Target, the S4 RNA-binding domain of Mesomycoplasma hyopneumoniae tyrosine--tRNA ligase: FNANQIIDLGIFKSKRELNEFISHKALEINGSKISNIGDITEELKDKSNLFLLRKGKKYFFIIELI

Starting binder, a nanobody (VHH): EVQLLESGGGLVQAGDSLRLSCAASGRTSSIYAMGWFRQAPGKEREFVAAISWSYGSTYYADSVKGRFTISRDNAKNTVYLQMNSLKPEDTAIYYCAAADLKGRLSIARVYPFPYWGQGTQVTVSS

Predicted structure:
């Protein structure tokens, strides 16, 4: 799983929307705010196949990688 | 529809323990996971802990690791949050939440949290 596959999860409508959330620090992975798409790879490299994603203020998701 | 009812909040002193409960009712067969979130005045809601329904895998925010324990009773559709060594910064409204399965994709399963309780206040005085 790589950071560019975030779009394939169907949580964001487009790469533009994803980049907008990142630029406003409105995307969190396991409680850490994401400042650029490369941060997603670093946050996940030592983790299990499960992580928590926060989109904006109120939308939380558990993601289970296959 | 899933309904979630929190209980167990209160006012305690720093260093004390408190146990929160959350009972799920309604269409609970679709629940993948349950968890706890919290929101302090003037802050955004943040993740605290979650437990998967099938495997019992647990997840904790770094700020609560080693102090908080999430557990479940599947027969009662209930999760518990044991909060030990409480600090004033743990003061918040604690929300129970439940995740269901949005869809299975080739790369992942995606589980949103669409169900939320009304919250229970936890206040930790110094």
């Amino acid at each position: 799983f790589n950071a560019n596959q975030i779009i394939d999860l169907g949580i964001f409508k487009s790469k533009r929307e994803l980049n907008e959330f990142i630029s406003h620090k409105a995307l969190e992975i396991n409680g850490s705010k994401i400042s650029n798409i490369g941060d997603i790879t670093e946050e996940l490299k030592d983790k299990s196949n499960l992580f928590l994603l926060r989109k904006g203020k109120k939308y939380f998701f558990i993601i289970e990688l296959i | 529809e899933v309904q979630l009812l929190e209980s167990g909040g209160g006012l305690v002193q720093a260093g004390d323990s408190l146990r929160l409960s959350c009972a799920a009712s309604g269409r609970t067969s679709s629940i993948y996971a349950m968890g706890w979130f919290r929101q302090a005045p003037g802050k955004e809601r943040e993740f605290v802990a979650a437990i998967s329904w099938s495997y019992g895998s647990t997840y904790y925010a770094d700020s609560v690791k080693g102090r908080f324990t999430i557990s479940r009773d599947n027969a009662k559709n209930t999760v518990y949050l044991q909060m030990n060594s409480l600090k004033p910064e743990d003061t918040a409204i604690y929300y129970c939440a439940a995740a269901d399965l949005k869809g299975r994709l080739s790369i992942a399963r995606v589980y949103p949290f669409p169900y939320w309780g009304q919250g229970t206040q936890v206040t930790v005085s110094s």

The site centred on a target strand running from Phe60 to Leu65. The nanobody's CDR3 lay alongside it, with backbone hydrogen bonds from Phe113, Tyr111, Arg109 and Ile107 to the target's Phe60, Ile62, Glu64 and Ile66, respectively. CDR3 also reached the target helix bearing Gln5, Asp8 and Leu9, while CDR2 met target Leu50 and the framework covered target Leu52, Arg54 and Phe60. Numbering is sequential along each chain, not an antibody scheme.

All structures and binding changes here were computed, not measured. Each mutant was made from, and compared with, the reference: the best nanobody so far.

## Lys102Phe and Tyr111Leu

In CDR3, Lys102 grazed the target's Gly10, while Tyr111 packed on target Ile62 and hydrogen-bonded to Glu64. The predicted affinity of the Lys102Phe/Tyr111Leu mutant came out ahead, and it became the reference. Phe102 settled against Gly10, and Leu111 kept the backbone pairing while packing on Ile62 and Glu64. The binder's Ser52 now hydrogen-bonded to Glu64. Closer nonpolar packing may have helped, though neither substitution can be credited alone.

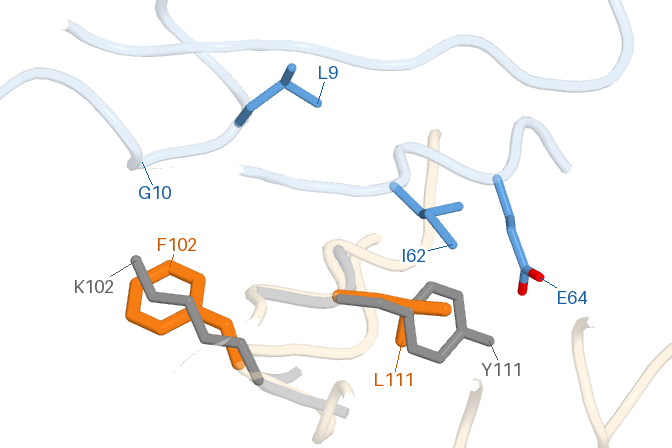
Tyr111Leu and Lys102Phe beside target Leu9, Gly10, Ile62 and Glu64, with old side chains gray, new ones orange and target residues blue. Each close-up shows one of several predicted models, with close polar atoms joined by dashes; the description keeps to bonds found in a majority of the models.

## Tyr55Arg and Ser106Gly

Tyr55, in CDR2, had no stable contact, and Ser106, in CDR3, only brushed the target's Ile66. According to the prediction, the Tyr55Arg/Ser106Gly mutant bound worse than the reference. Arg55 skimmed target Asn49, Leu65 and Ile66, and Gly106 still brushed Ile66. These slight contacts did not explain the loss.

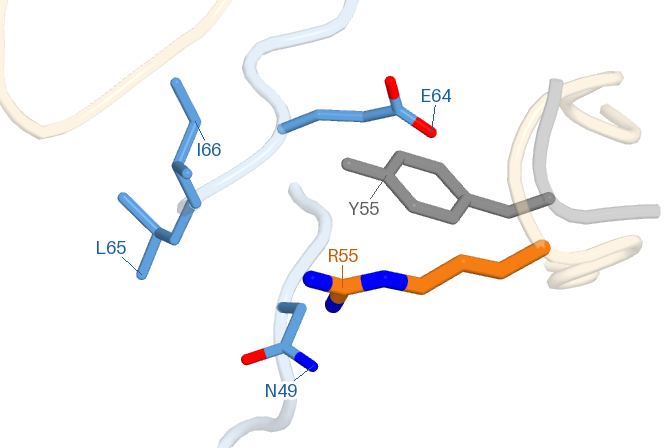
Tyr55Arg with target Asn49, Glu64, Leu65 and Ile66.

## Tyr55Val and Leu111Val

Tyr55Val replaced the same unengaged tyrosine, and Leu111Val shortened the leucine lying on the target's Ile62 and Glu64. Modelled binding was far weaker than that of the reference. Val55 made no lasting contact. Val111 held Ile62 but no longer reached Glu64, whose hydrogen bond passed from the binder's Ser52 to its Tyr32. I suspect the short, beta-branched valine fitted poorly at 111.

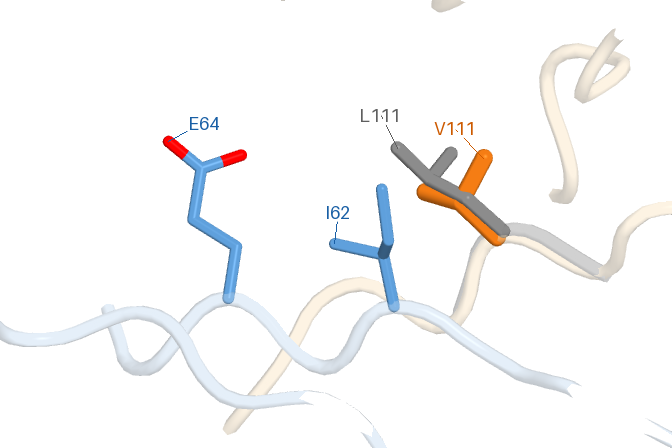
Leu111Val with target Ile62 and Glu64.

## Ser57Tyr

Ser57, in CDR2, had no steady partner on the target. With Ser57Tyr, binding was expected to be comparable, so the reference stayed. The ring packed on target Leu50, a reasonable partner for an aromatic side chain, but that contact apparently added too little to matter.

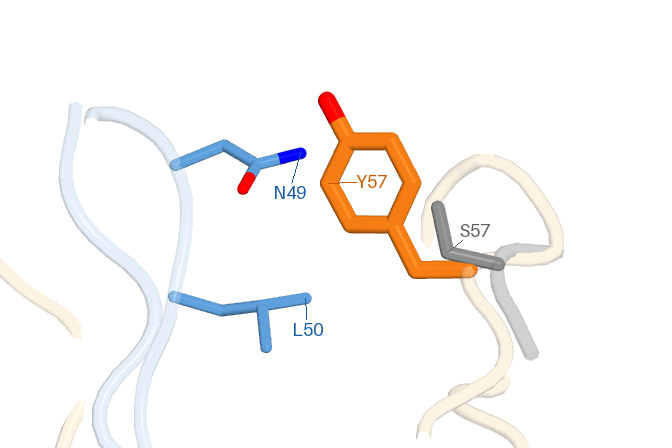
Ser57Tyr with target Asn49 and Leu50.

## Tyr55Arg, Val110Ala and Phe113Val

Tyr55Arg was combined with two CDR3 truncations: Val110Ala, where valine touched the target's Leu9, Ile11, Phe61 and Ile63, and Phe113Val, where the ring lay on target Phe60, Phe61 and Ile62. Computed affinity fell far behind the reference. Arg55 found no partner and Val113 kept the ring's partners, but Ala110 lost Phe61 and Ile63. An underfilled hydrophobic pocket between the target's helix and strand seemed the likeliest cause.

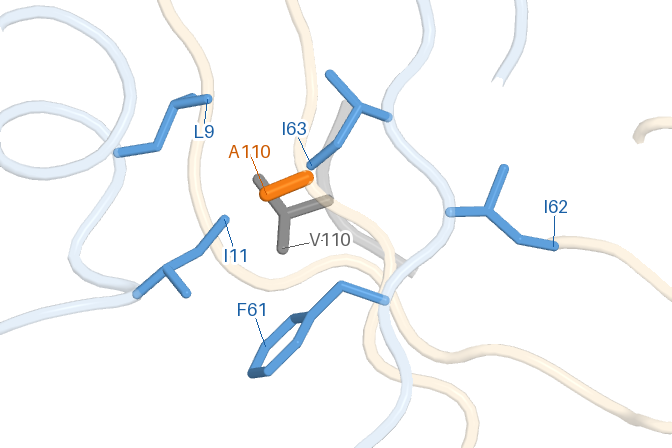
Val110Ala with target Leu9, Ile11, Phe61, Ile62 and Ile63.

## Ser106Gly

Ser106Gly alone removed the side chain that brushed the target's Ile66. This mutant was predicted to bind worse than the reference. Gly106 had no steady contact, although the binder's Arg109 picked up Ile66. With so little contact at stake, the cost may have come from loosening CDR3, since glycine allows many more backbone conformations.

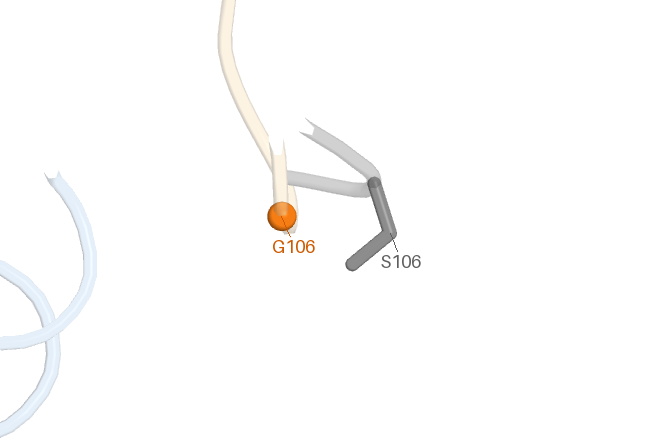
Ser106Gly, with no target residue near enough to be drawn.

## Tyr55Arg

Tyr55Arg was next made by itself, at a position still without a firm target contact. Its computed binding was on par with the reference, which was retained. Arg55 merely grazed target Asn49. This pointed to Ser106Gly as the liability in their earlier pairing, and suggested that position 55 was tolerant.

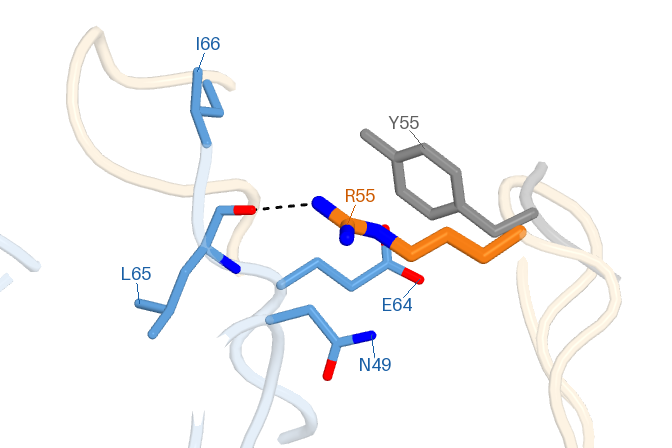
Tyr55Arg with target Asn49, Glu64, Leu65 and Ile66.

## Tyr59Phe and Leu111Val

Tyr59, in CDR2, packed on the target's Leu50, and Leu111 on target Ile62 and Glu64. With Tyr59Phe and Leu111Val, binding was expected to be much poorer. Phe59 kept Leu50, whereas Val111 retained its backbone bond but packed on neither residue. A second large loss with a different companion strengthened the case against valine at 111, without isolating it.

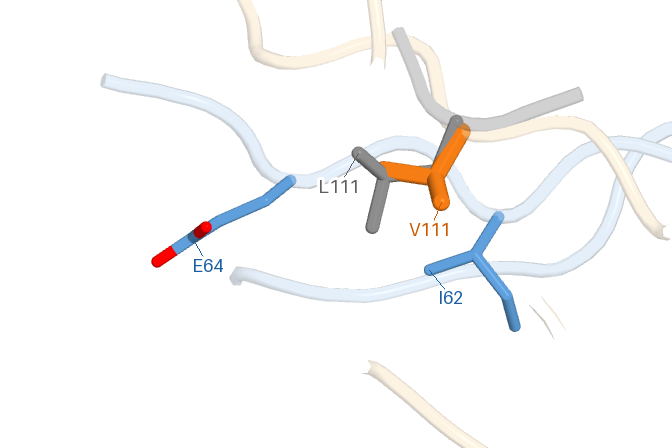
Leu111Val with target Ile62 and Glu64.

## Ser52Thr and Tyr55Leu

In CDR2, Ser52 hydrogen-bonded to the target's Glu64, while Tyr55 remained unengaged. The predicted affinity of the Ser52Thr/Tyr55Leu mutant came out even, leaving the reference unchanged. Thr52 traded the hydrogen bond for packing on Glu64, and Leu55 found no partner. That bond therefore seemed replaceable.

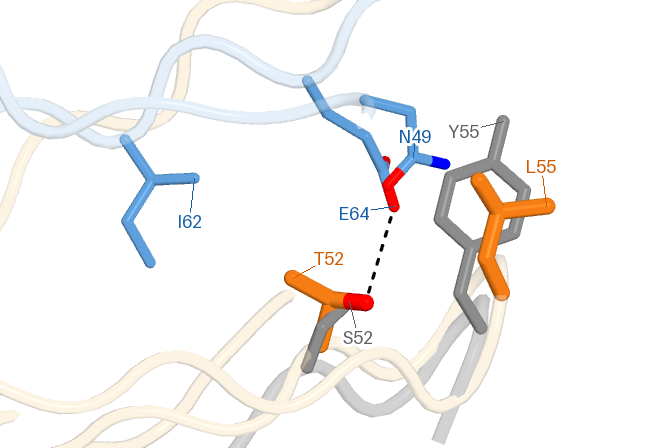
Ser52Thr and Tyr55Leu with target Asn49, Ile62 and Glu64.

## Ala108Leu

Ala108, in CDR3, rested on the target's Leu65. According to the model, Ala108Leu bound far worse than the reference. The leucine reached target Phe1 and Leu9 as well, but the binder's Ile107 lost Phe1 and its Leu111 lost Glu64. The larger side chain probably crowded the site and shifted the loop, outweighing its extra hydrophobic contact.

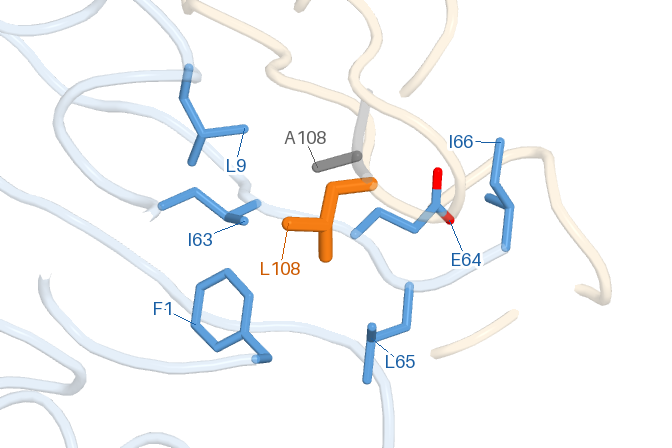
Ala108Leu with target Phe1, Leu9, Ile63, Glu64, Leu65 and Ile66.

## Arg109Ser and Phe113Gly

Both positions paired with the target strand: Arg109 also formed a salt bridge with its Glu64, and Phe113 covered its Phe60, Phe61 and Ile62. Predicted binding of the Arg109Ser/Phe113Gly mutant was far weaker than the reference's. The complex could not be modelled reliably, so no new contacts could be read. Removing a charge pair and hydrophobic cover together plausibly undermined the strand pairing.

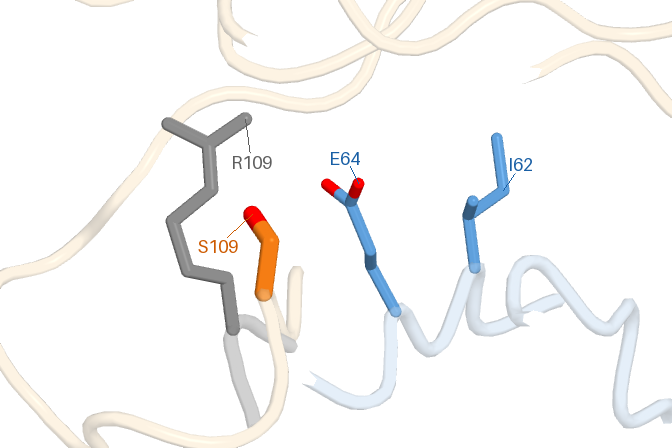
Arg109Ser with target Ile62 and Glu64.

## Leu111Met and Phe113Val

Leu111 lay on the target's Ile62 and Glu64, and Phe113 on its Phe60, Phe61 and Ile62. With Leu111Met and Phe113Val, binding was expected to be poorer. Val113 preserved its partners, but Met111 packed only on Ile62, and framework Glu44 and Arg45 lost contacts with target Arg54. Flexible methionine may have fitted less snugly than leucine, although the substitutions were not separated.

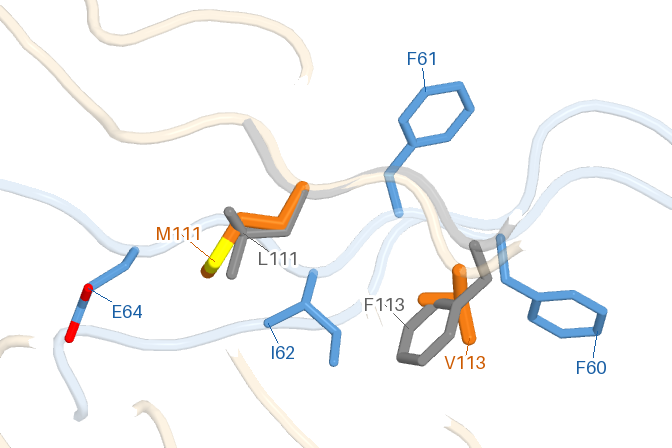
Leu111Met and Phe113Val with target Phe60, Phe61, Ile62 and Glu64.

## Ala33Val and Phe102Gly

Ala33, in CDR1, just reached the target's Ile62, and Phe102 lay on target Gly10. Modelled affinity for Ala33Val/Phe102Gly came out far behind the reference. Val33 packed on Ile62, Gly102 lost touch with the target, and the binder's Ser52 and Leu111 both let go of Glu64. Crowding beside Ile62 or a slacker CDR3 could each have been responsible.

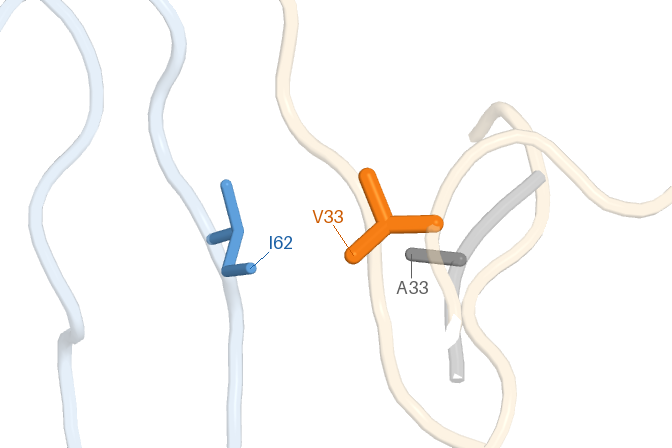
Ala33Val with target Ile62.

## Tyr59Lys, Ile107Tyr and Phe113Val

In the reference, Tyr59 packed on the target's Leu50, Ile107 on its Phe1, and Phe113 on its Phe60, Phe61 and Ile62. The Tyr59Lys/Ile107Tyr/Phe113Val mutant was predicted to bind better and became the reference.

Lys59 kept Leu50, reached target Asn30 and formed a salt bridge with target Asp46. Tyr107 retained its backbone bond, packed on Phe1 and target Gln5, and hydrogen-bonded to target Asp8. Val113 kept the same partners. Both new polar interactions engaged acidic residues while preserving nonpolar packing, which may explain the gain, though the credit cannot be divided. Leu111 lost its packing on target Glu64, so that contact was apparently not essential.

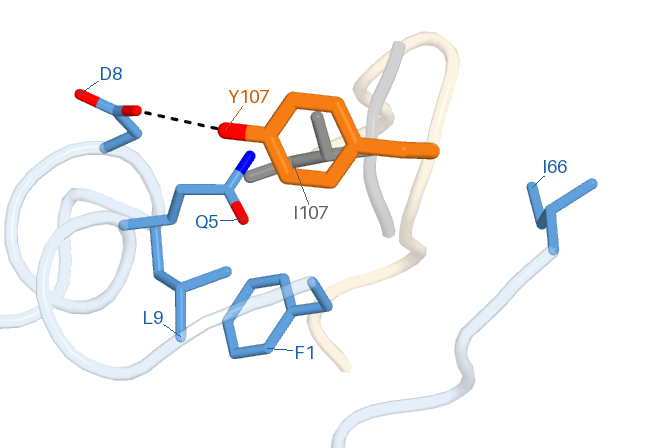
Ile107Tyr with target Phe1, Gln5, Asp8, Leu9 and Ile66.

## Gly103Ser

Gly103, in CDR3, made no persistent target contact. Computed binding of Gly103Ser was on par with the reference, and it was not adopted. The serine grazed target Leu9, while the binder's Leu105 lost its packing on target Asp8. A small side chain seemed to be accommodated here without benefit.

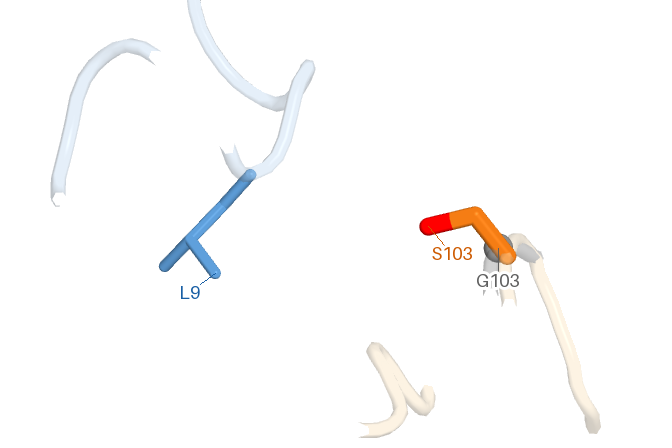
Gly103Ser with target Leu9.

## Ser57Phe

By now Ser57 hydrogen-bonded to the target's Asn49 and packed on its Leu50. With Ser57Phe, binding was expected to be better, and this became the reference. The ring gave up the hydrogen bond but spanned Asn49, Leu50 and target Glu64, and that broader packing probably paid for the exchange. Tyrosine here had reached only Leu50 and made no predicted difference, but it was tried before Lys59 and its companions arrived, so the hydroxyl cannot simply be blamed.

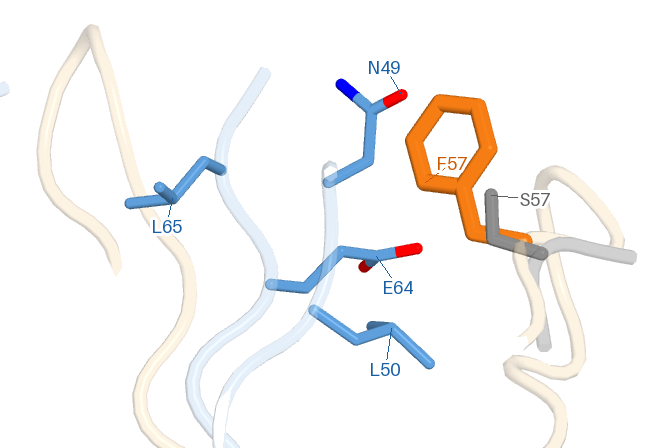
Ser57Phe with target Asn49, Leu50, Glu64 and Leu65.

## Phe102Gln

Phe102 still rested on the target's Gly10. The predicted affinity of Phe102Gln came out even, and phenylalanine was kept. Glutamine made only glancing contacts with target Leu9, Gly10 and Phe61. An aromatic ring thus seemed unnecessary here, hinting that Tyr111Leu mattered more in the first mutant.

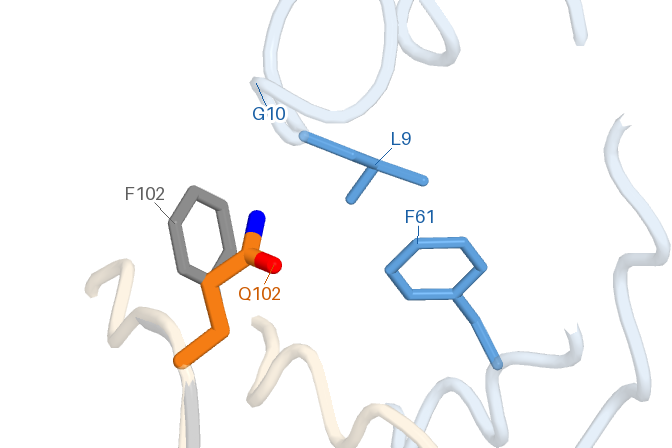
Phe102Gln with target Leu9, Gly10 and Phe61.

## Ala99Asp and Leu111Ile

Both CDR3 residues faced the target's Ile62: Ala99 grazed it, while Leu111 packed on it and paired with its backbone. According to the prediction, Ala99Asp/Leu111Ile bound far worse than the reference. No trustworthy arrangement of the complex emerged. A carboxylate beside hydrophobic Ile62 could be costly, and isoleucine shares valine's beta-branching, so either might have contributed.

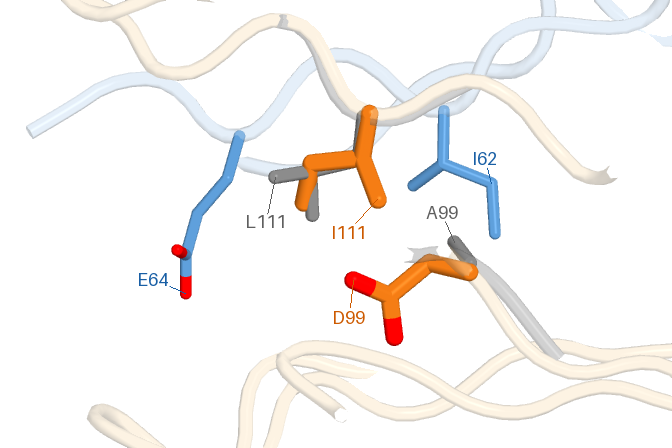
Leu111Ile and Ala99Asp with target Ile62 and Glu64.

## Phe57Val and Thr58Ala

In CDR2, Phe57 covered the target's Asn49, Leu50 and Glu64, and Thr58 brushed target Ser48 and Leu50. Modelled binding of Phe57Val/Thr58Ala was weaker than the reference's. Val57 only skimmed Asn49 and Leu50, and Ala58 barely reached Leu50. Valine was probably too short to replace the ring, though Thr58Ala may have shared the cost.

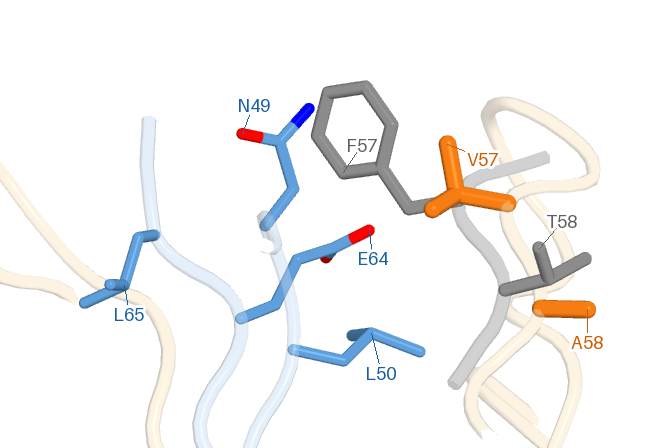
Phe57Val and Thr58Ala with target Asn49, Leu50, Glu64 and Leu65.

## What the predictions favored

The best design overall was: EVQLLESGGGLVQAGDSLRLSCAASGRTSSIYAMGWFRQAPGKEREFVAAISWSYGFTKYADSVKGRFTISRDNAKNTVYLQMNSLKPEDTAIYYCAAADLFGRLSYARVLPVPYWGQGTQVTVSS

It carried Ser57Phe, Tyr59Lys, Lys102Phe, Ile107Tyr, Tyr111Leu and Phe113Val. Its interface was modelled with confidence, and its predicted binding was far better than that of the starting nanobody.

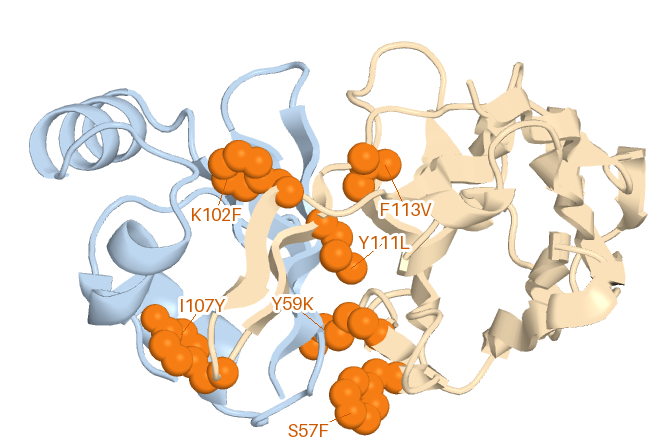
The whole final complex, with the target pale blue, the binder pale orange and side chains that differ from the start as orange spheres.

The predictions favored a CDR3 paired along the target strand through binder positions 107, 109, 111 and 113. Along it, they preferred Val110 filling the pocket of target Leu9, Ile11 and Ile63, Leu111 on Ile62, a hydrophobic residue at 113 (valine sufficed), and a small Ala108. Around this core, the best design met the target's acidic residues with binder Arg109 at Glu64, Lys59 at Asp46 and Tyr107 at Asp8, and laid Phe57 across the target's Leu50 patch. Binder positions 52, 55, 102 and 103 had some latitude.

The clearest things to avoid were bulk at 108 and glycine at 106, each predicted to weaken binding on its own. Combined mutants also argued, less directly, against beta-branching or methionine at 111, shrinking 57 or 110, stripping the side chains at 109 and 113, glycine at 102, and added bulk or charge at 33 and 99, beside the target's Ile62.